# Fitting a minibinder to phosphoribosylformylglycinamidine synthase

The target was phosphoribosylformylglycinamidine synthase from Eubacteriales.

Target sequence: MKKSIDFFYRVAKEAGFAEDEYGNPSDCYLKIGFNLKKPVSAEKIEAEREKTKDDALKAAAEFLNIDVSLLSIVSEEEYLTETEKDLQN

Starting binder: MDKVFLKVREYIDEDGDNVILYDVTIRNEKGEERIARIEFYAKGAKDVVEEIEPEEIKDRVLRLFKIDDDD

Folding the sequences together gives this model.
């Protein structure tokens, strides 16, 4: 049973939130995790994720105060790889 | 009864990257529970959320929680 629904996004470098070591614009990443009050089955979480993904994308854009076109939905694997987090689990 | 508020934490990880965490929490008589977390990971990030009103963030996050909405 899972207790959270997670969404992962890449924020385009054109948004201007991050820079590499040379001062050039760089992509960055956003994770939004929603804790559920009760554990639910993975099947229900997946169905709800699909149902809410468009609303979640809009909320992420509103949270960052950017155009939604600057956000891309990415996999958890890409998020963890690009943020240099461990993928072992 | 239930009060919803936003807690903000920032830190720099081992690689020098900014990590910004936004915890949306509910406080009531029984305690405090985090209902959502927004994690922003940005290398060399500039200030990301200076202009986001706390009430607007709360409304957006609560709207996304309607799948198991308990008042």

None of these binders was made or assayed; all structures and binding effects are predictions.

## The third strand and the helix

The first step combined R34K, A36L, I38V and I52M. On the binder's third strand, R34 hydrogen-bonded to target N35, A36 touched target F34, and I38 met target I32 and F63; loop residue I52 had no steady partner. Judged against the start, the predicted hold was looser. No reliable binding mode emerged, leaving the cause unclear, and the start remained the working design.

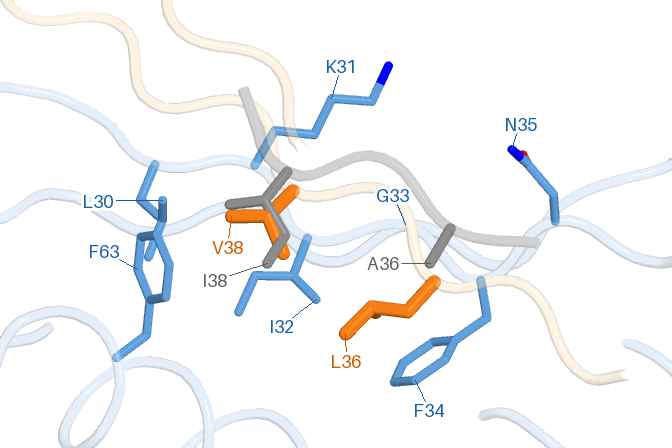
I38V and A36L near target I32, F34 and F63, with old side chains gray, new ones orange and target residues blue. Dashes in these pictures mark polar contacts in a single prediction; only those that persist from model to model count as bonds in the text.

Y41K replaced a third-strand tyrosine that paired with target Y29 through its backbone, leaned on target T83 and hydrogen-bonded to the T83 backbone. Grafting it onto the working design left the modelled grip about unchanged, and it was not kept. Lysine lost the T83 bond but retained the pairing and packing, suggesting that the ring was dispensable.

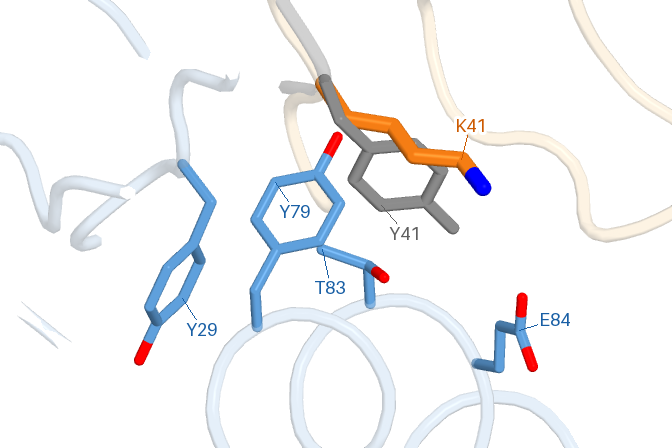
Y41K beside target Y29 and T83.

Next came I35T, R60F, D68I and D71N. Strand residue I35 paired with target N35, helix residue R60 touched target E62, D68 had no steady partner, and terminal D71 grazed target K37. Predicted binding was greatly enhanced, and this became the working design.

In a shifted pose, F60 nestled among target I32, A59, A60 and F63, while I68 reached target F34. T35 added a hydrogen bond to target N35, and N71 engaged target K51 and T52. Covering hydrophobic surface with nonpolar side chains probably helped, though no mutation could be credited alone.

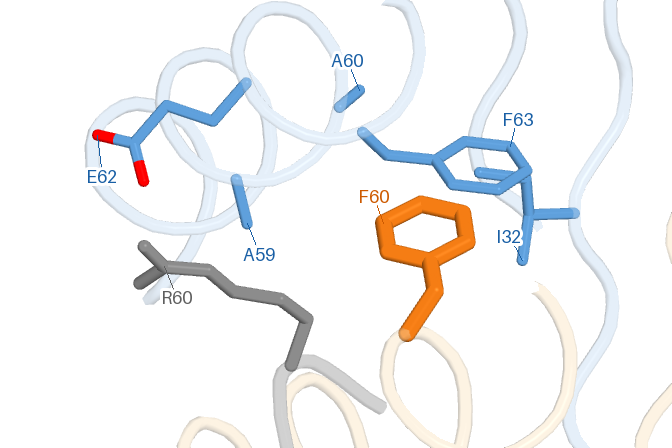
R60F among target I32, A59, A60, E62 and F63.

The following step tried D15N, Y41K, G44D and I68D. In the loops, D15 touched target K85 and G44 skimmed target E19 to E21; Y41 met target Y29 and T83, and I68 target F34. The computed hold was looser than the working design's. N15 made only glancing contacts, and D68 lay against target F34 and L36, where burying a charge was plausibly costly.

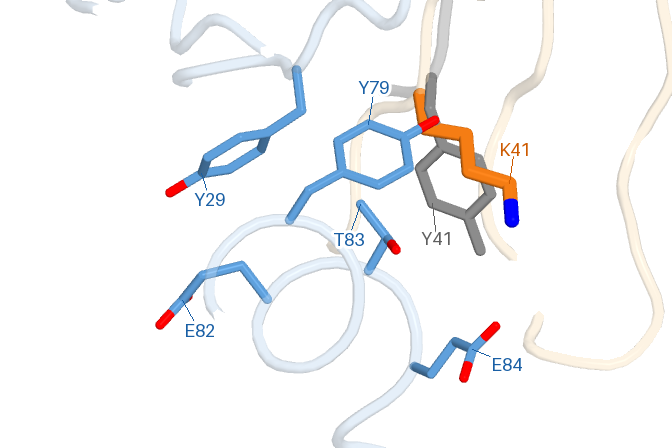
Y41K near target Y29, Y79 and T83.

## The long loop and the helix end

D47L changed a residue with no steady target contact, in the loop after the third strand. Adding it loosened the predicted grip. The binder docked differently, with L47 against target I32 and its backbone bonded to target K31 and G33. The loop may have competed with the third strand for that edge.

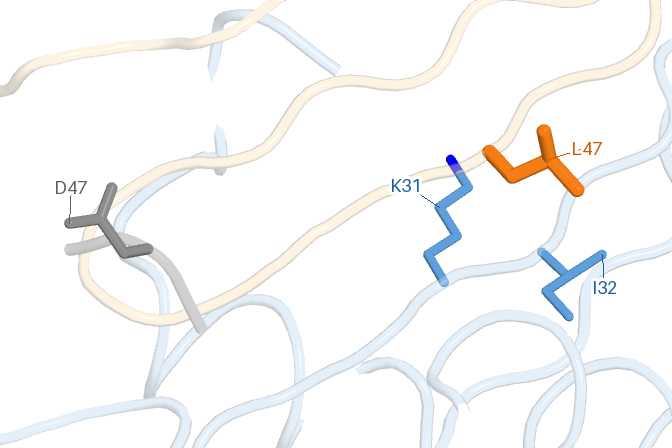
D47L near target K31 and I32, with the old binder laid onto the new pose.

I68T altered the helix residue resting on target F34. Modelled binding was diminished. The pose shifted, T68 touched target I5 and L36 instead, and binder I67 and N71 lost contacts with the target helix. The larger, nonpolar isoleucine apparently anchored this end better.

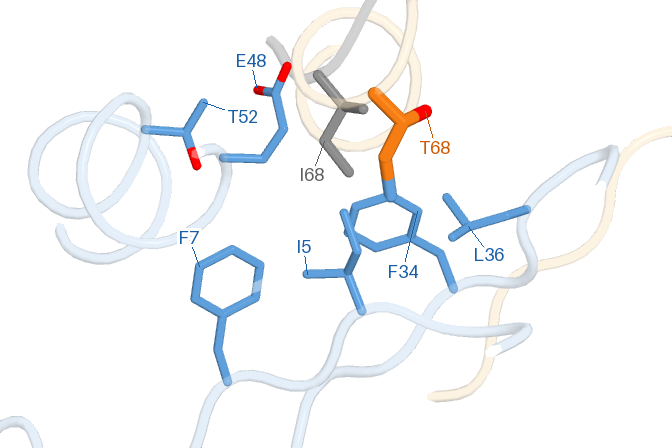
I68T among target I5, F34 and L36.

Y41K, I67Y and I68D came together. Y41 had met target Y29 and T83, helix residue I67 target T52 and D55, and I68 target F34. Against the working design, the predicted hold was far looser. The pose moved, Y67 kept only target T52, and D68 had no steady partner. Since Y41K alone had been neutral, the helix mutations were the likelier cause.

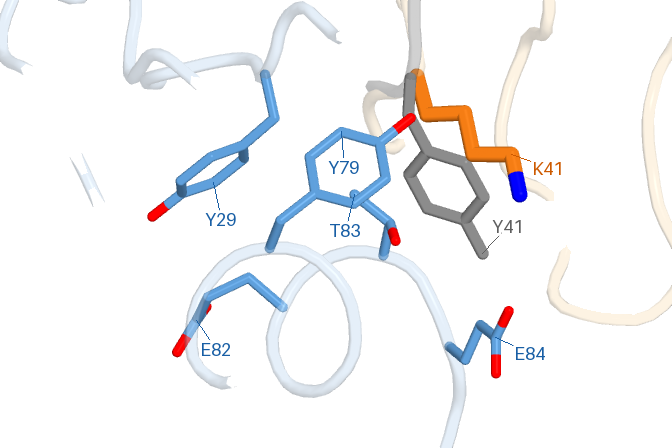
Y41K alongside target Y29, E82 and T83.

Another step joined F40L, Y41K and N71D. Strand residue F40 lay against target L30 and L64, Y41 against target Y29 and T83, and N71 against target K51 and T52. Together the mutations loosened the computed grip. L40 no longer reached target L64, while D71 formed a salt bridge with target K51 but approached the like charge of target E48. Either lost packing or repulsion could have contributed.

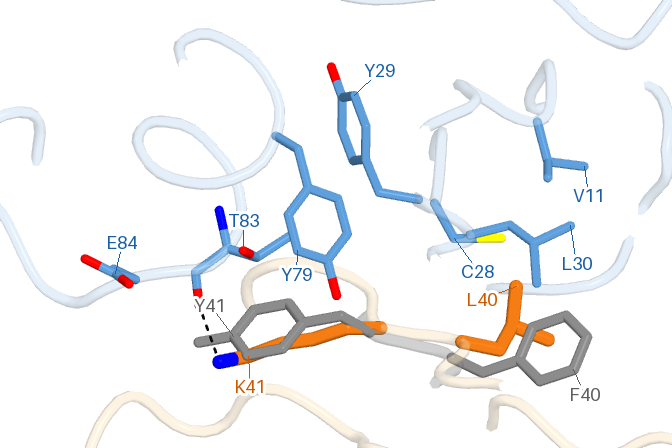
Y41K and F40L near target Y29, L30 and T83.

## Around target T83 and F34

Y41H, I57F and L64I changed the tyrosine beside target T83 and the helix residues touching target F63 (I57) and target I32, F34 and A56 (binder L64). Predicted binding was enhanced, and all three were carried forward. H41 lost the T83 hydrogen bond, F57 stayed on target F63, and I64 released target I32. Binder I38 now reached that residue, while binder F60 and V61 met target F34, so the gain may have come from collective repacking.

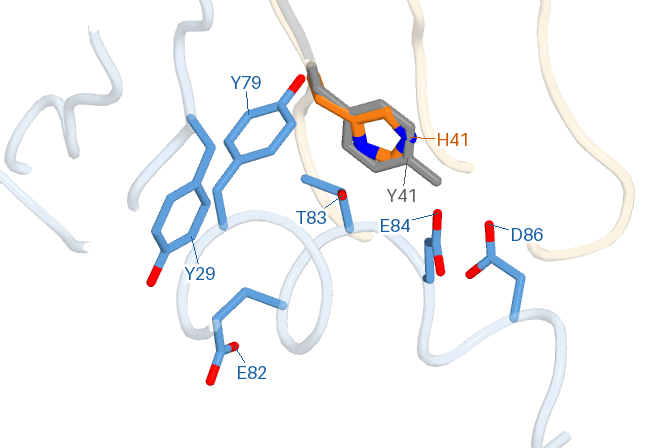
Y41H beside target Y29, Y79 and T83.

D17N, H41K and I64V followed. D17, on the second strand, had no steady partner; H41 met target Y29 and T83, and I64 target F34 and A56. The modelled hold was firmer, making this the working design. K41 kept the histidine's contacts, V64 retained only target F34, and N17 touched target T83 and hydrogen-bonded to its backbone. An amide can donate such a bond where aspartate cannot, a plausible benefit that was never isolated.

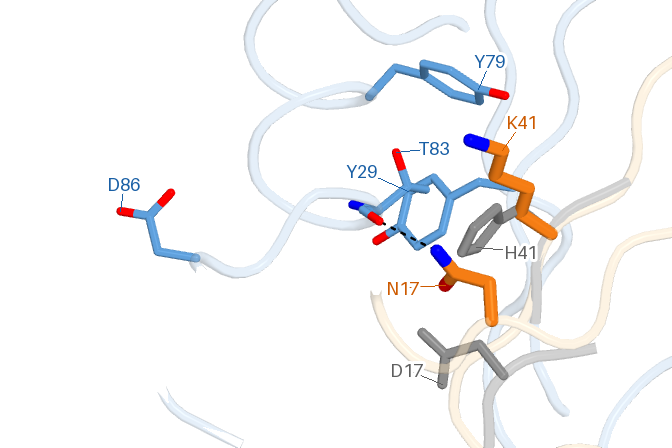
H41K and D17N near target Y29, T83 and D86.

The next step combined D15G, K41R, A42T and R63K. D15 touched target E84, K41 target Y29 and T83, and A42 target C28; helix residue R63 met target A59 and formed a salt bridge with target E62. The predicted grip was about unchanged, so the working design stayed. R41 gained a hydrogen bond to target Y79 as binder E39 lost its own, T42 added target A18, G15 left target E84, and K63 kept the bridge. Gains and losses seemingly cancelled.

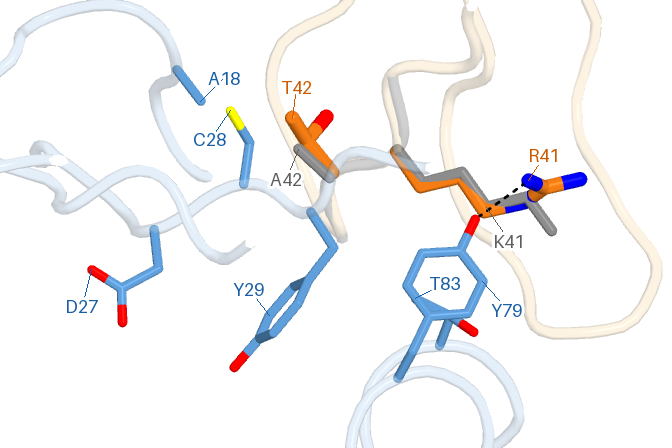
K41R and A42T near target A18, C28 and Y79.

A36R, E56M and R63S replaced the alanine against target F34, a helix glutamate grazing target F63, and the arginine bridging to target E62. Computed binding was greatly diminished. The binder could not be placed with confidence, so contacts offered no explanation, though a long, charged side chain at position 36 may have fitted poorly.

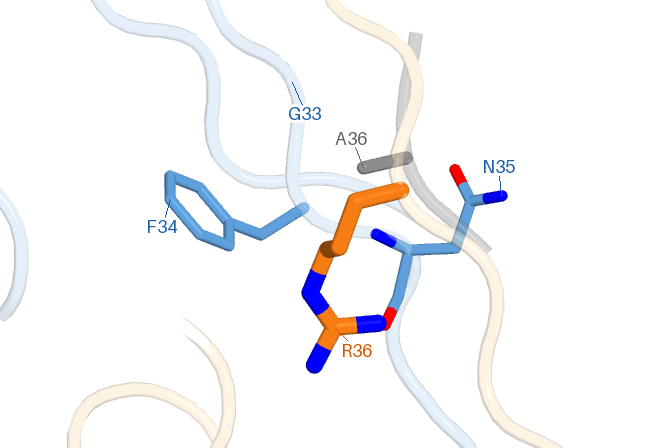
A36R beside target G33, F34 and N35.

## The long loop and the helix face

D47L was tried on the current working design, where D47 lightly brushed target F17, A18 and E19. The predicted hold was firmer, and the mutation was kept. L47 settled against target C28, and binder V48 gained contact with target E19. The same mutation had earlier accompanied a different pose; the intervening changes had perhaps positioned the loop to use a hydrophobic side chain.

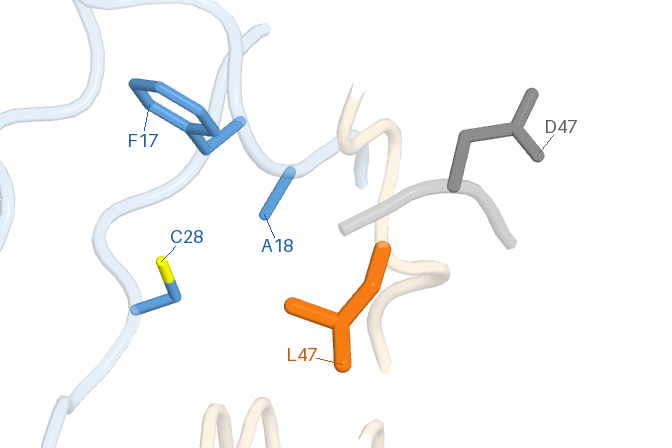
D47L near target F17, A18 and C28.

Then came K43N, I52L, F60W and I68F. In the loop, K43 engaged target T83 and E84, and I52 target F63. F60 filled the patch around target I32 and F63, and I68 touched target I5 and F34. The set loosened the modelled grip sharply. N43 bonded to target K85, L52 and W60 kept their predecessors' partners, and F68 left target F34 for L36 and E48. Binder R63 and I67 lost contacts, suggesting that the larger rings unsettled the helix.

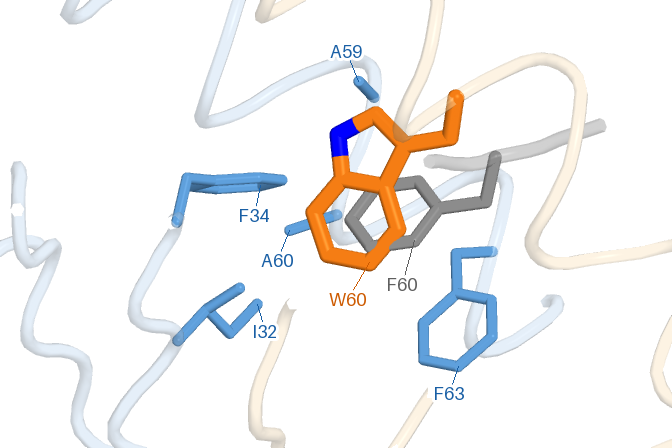
F60W among target I32, F34, A59, A60 and F63.

V48Y, F60I and I68H changed those same helix positions and a loop valine that paired with target F17 and touched target E19. Predicted binding was greatly diminished. Y48 preserved the valine's contacts, but I60 reached only target A59 and F63, and H68 moved off target F34. Uncovering that hydrophobic surface was a likely cost.

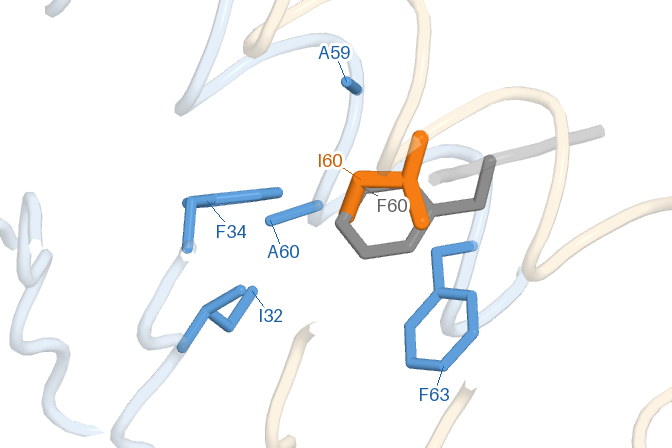
F60I near target I32, F34, A59 and F63.

R63H replaced only the arginine that touched target A59 and bridged to target E62. The computed hold was neither clearly firmer nor looser, and arginine stayed. H63 kept the A59 contact without the salt bridge, implying that the bridge contributed little.

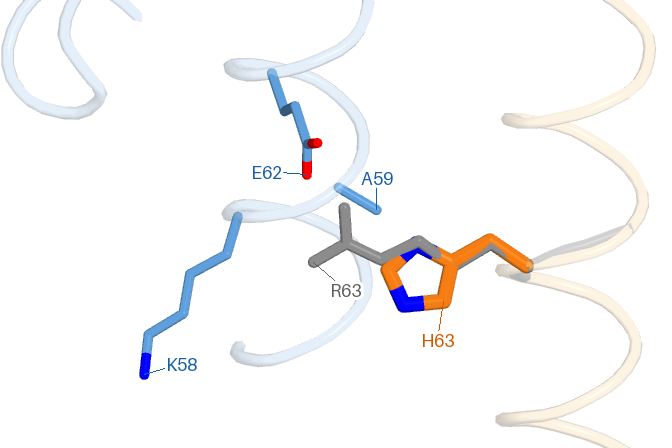
R63H beside target K58, A59 and E62.

## The polar contacts around the strand

D15N, R37Q and E56D were applied together. D15 touched target E84, R37 paired with target G33, and E56 grazed target F63. The mutations left the predicted grip about unchanged and were not adopted. Those contacts all persisted, and Q37 added a hydrogen bond to target N35, perhaps worth little in competition with water.

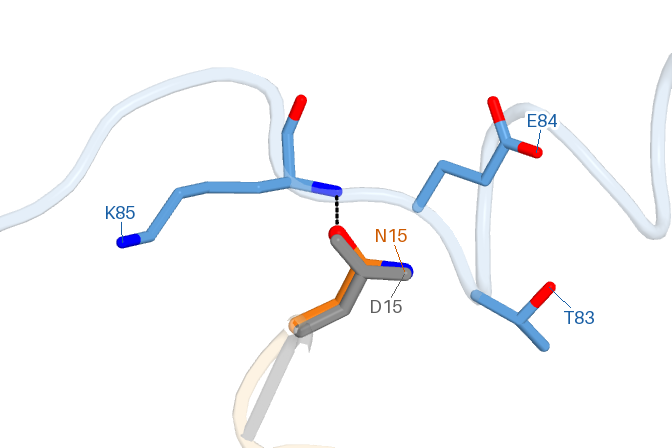
D15N near target T83, E84 and K85.

E39W, K43E, A45H and N71K spanned strand, loop and terminus. E39 paired with target K31 and hydrogen-bonded to target Y79, K43 engaged target T83 and E84, A45 skimmed the loop around target E19, and N71 met target K51 and T52. Modelled binding was diminished. H45 bonded to target S26 and K71 bridged to target E48, but W39 lost the Y79 bond and E43 made only faint contact. Those losses, with added negative charge near an acidic target stretch, may have outweighed the gains.

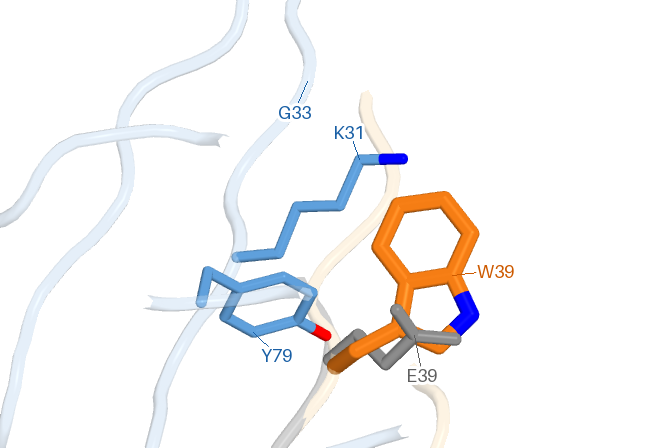
E39W beside target K31, G33 and Y79.

## The whole interface

The best design carried D17N, I35T, Y41K, D47L, I57F, R60F, L64V, D68I and D71N, and was predicted to bind far better than the start.

Its sequence: MDKVFLKVREYIDEDGNNVILYDVTIRNEKGEERTARIEFKAKGAKLVVEEIEPEEFKDFVLRVFKIIDDN

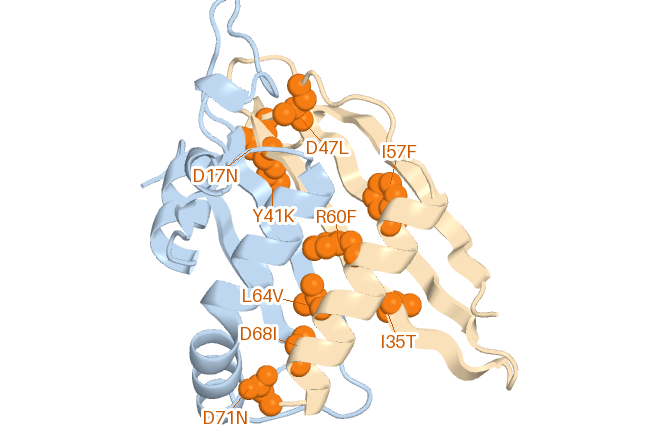
The final complex, with the target pale blue, the binder pale orange and side chains differing from the start as orange spheres.

The predictions favored a binder strand whose positions 35, 37, 39 and 41 paired with the target backbone from N35 to Y29, with considerable side-chain freedom at 41. Between these, a small A36 and hydrophobic I38 and F40 faced nonpolar target surface. On the binder helix, they favored phenylalanine at 60 and isoleucine at 67 and 68, with F60 and I68 covering target F34. Asparagines at 17 and 71 suited the edges, and leucine at 47 helped only in the later background.

The predictions disfavored threonine at binder position 68. From combined mutations, and so less certainly, they also argued against aspartate or rings at 68, bulk at 36, a smaller residue at 40, and isoleucine or tryptophan at 60.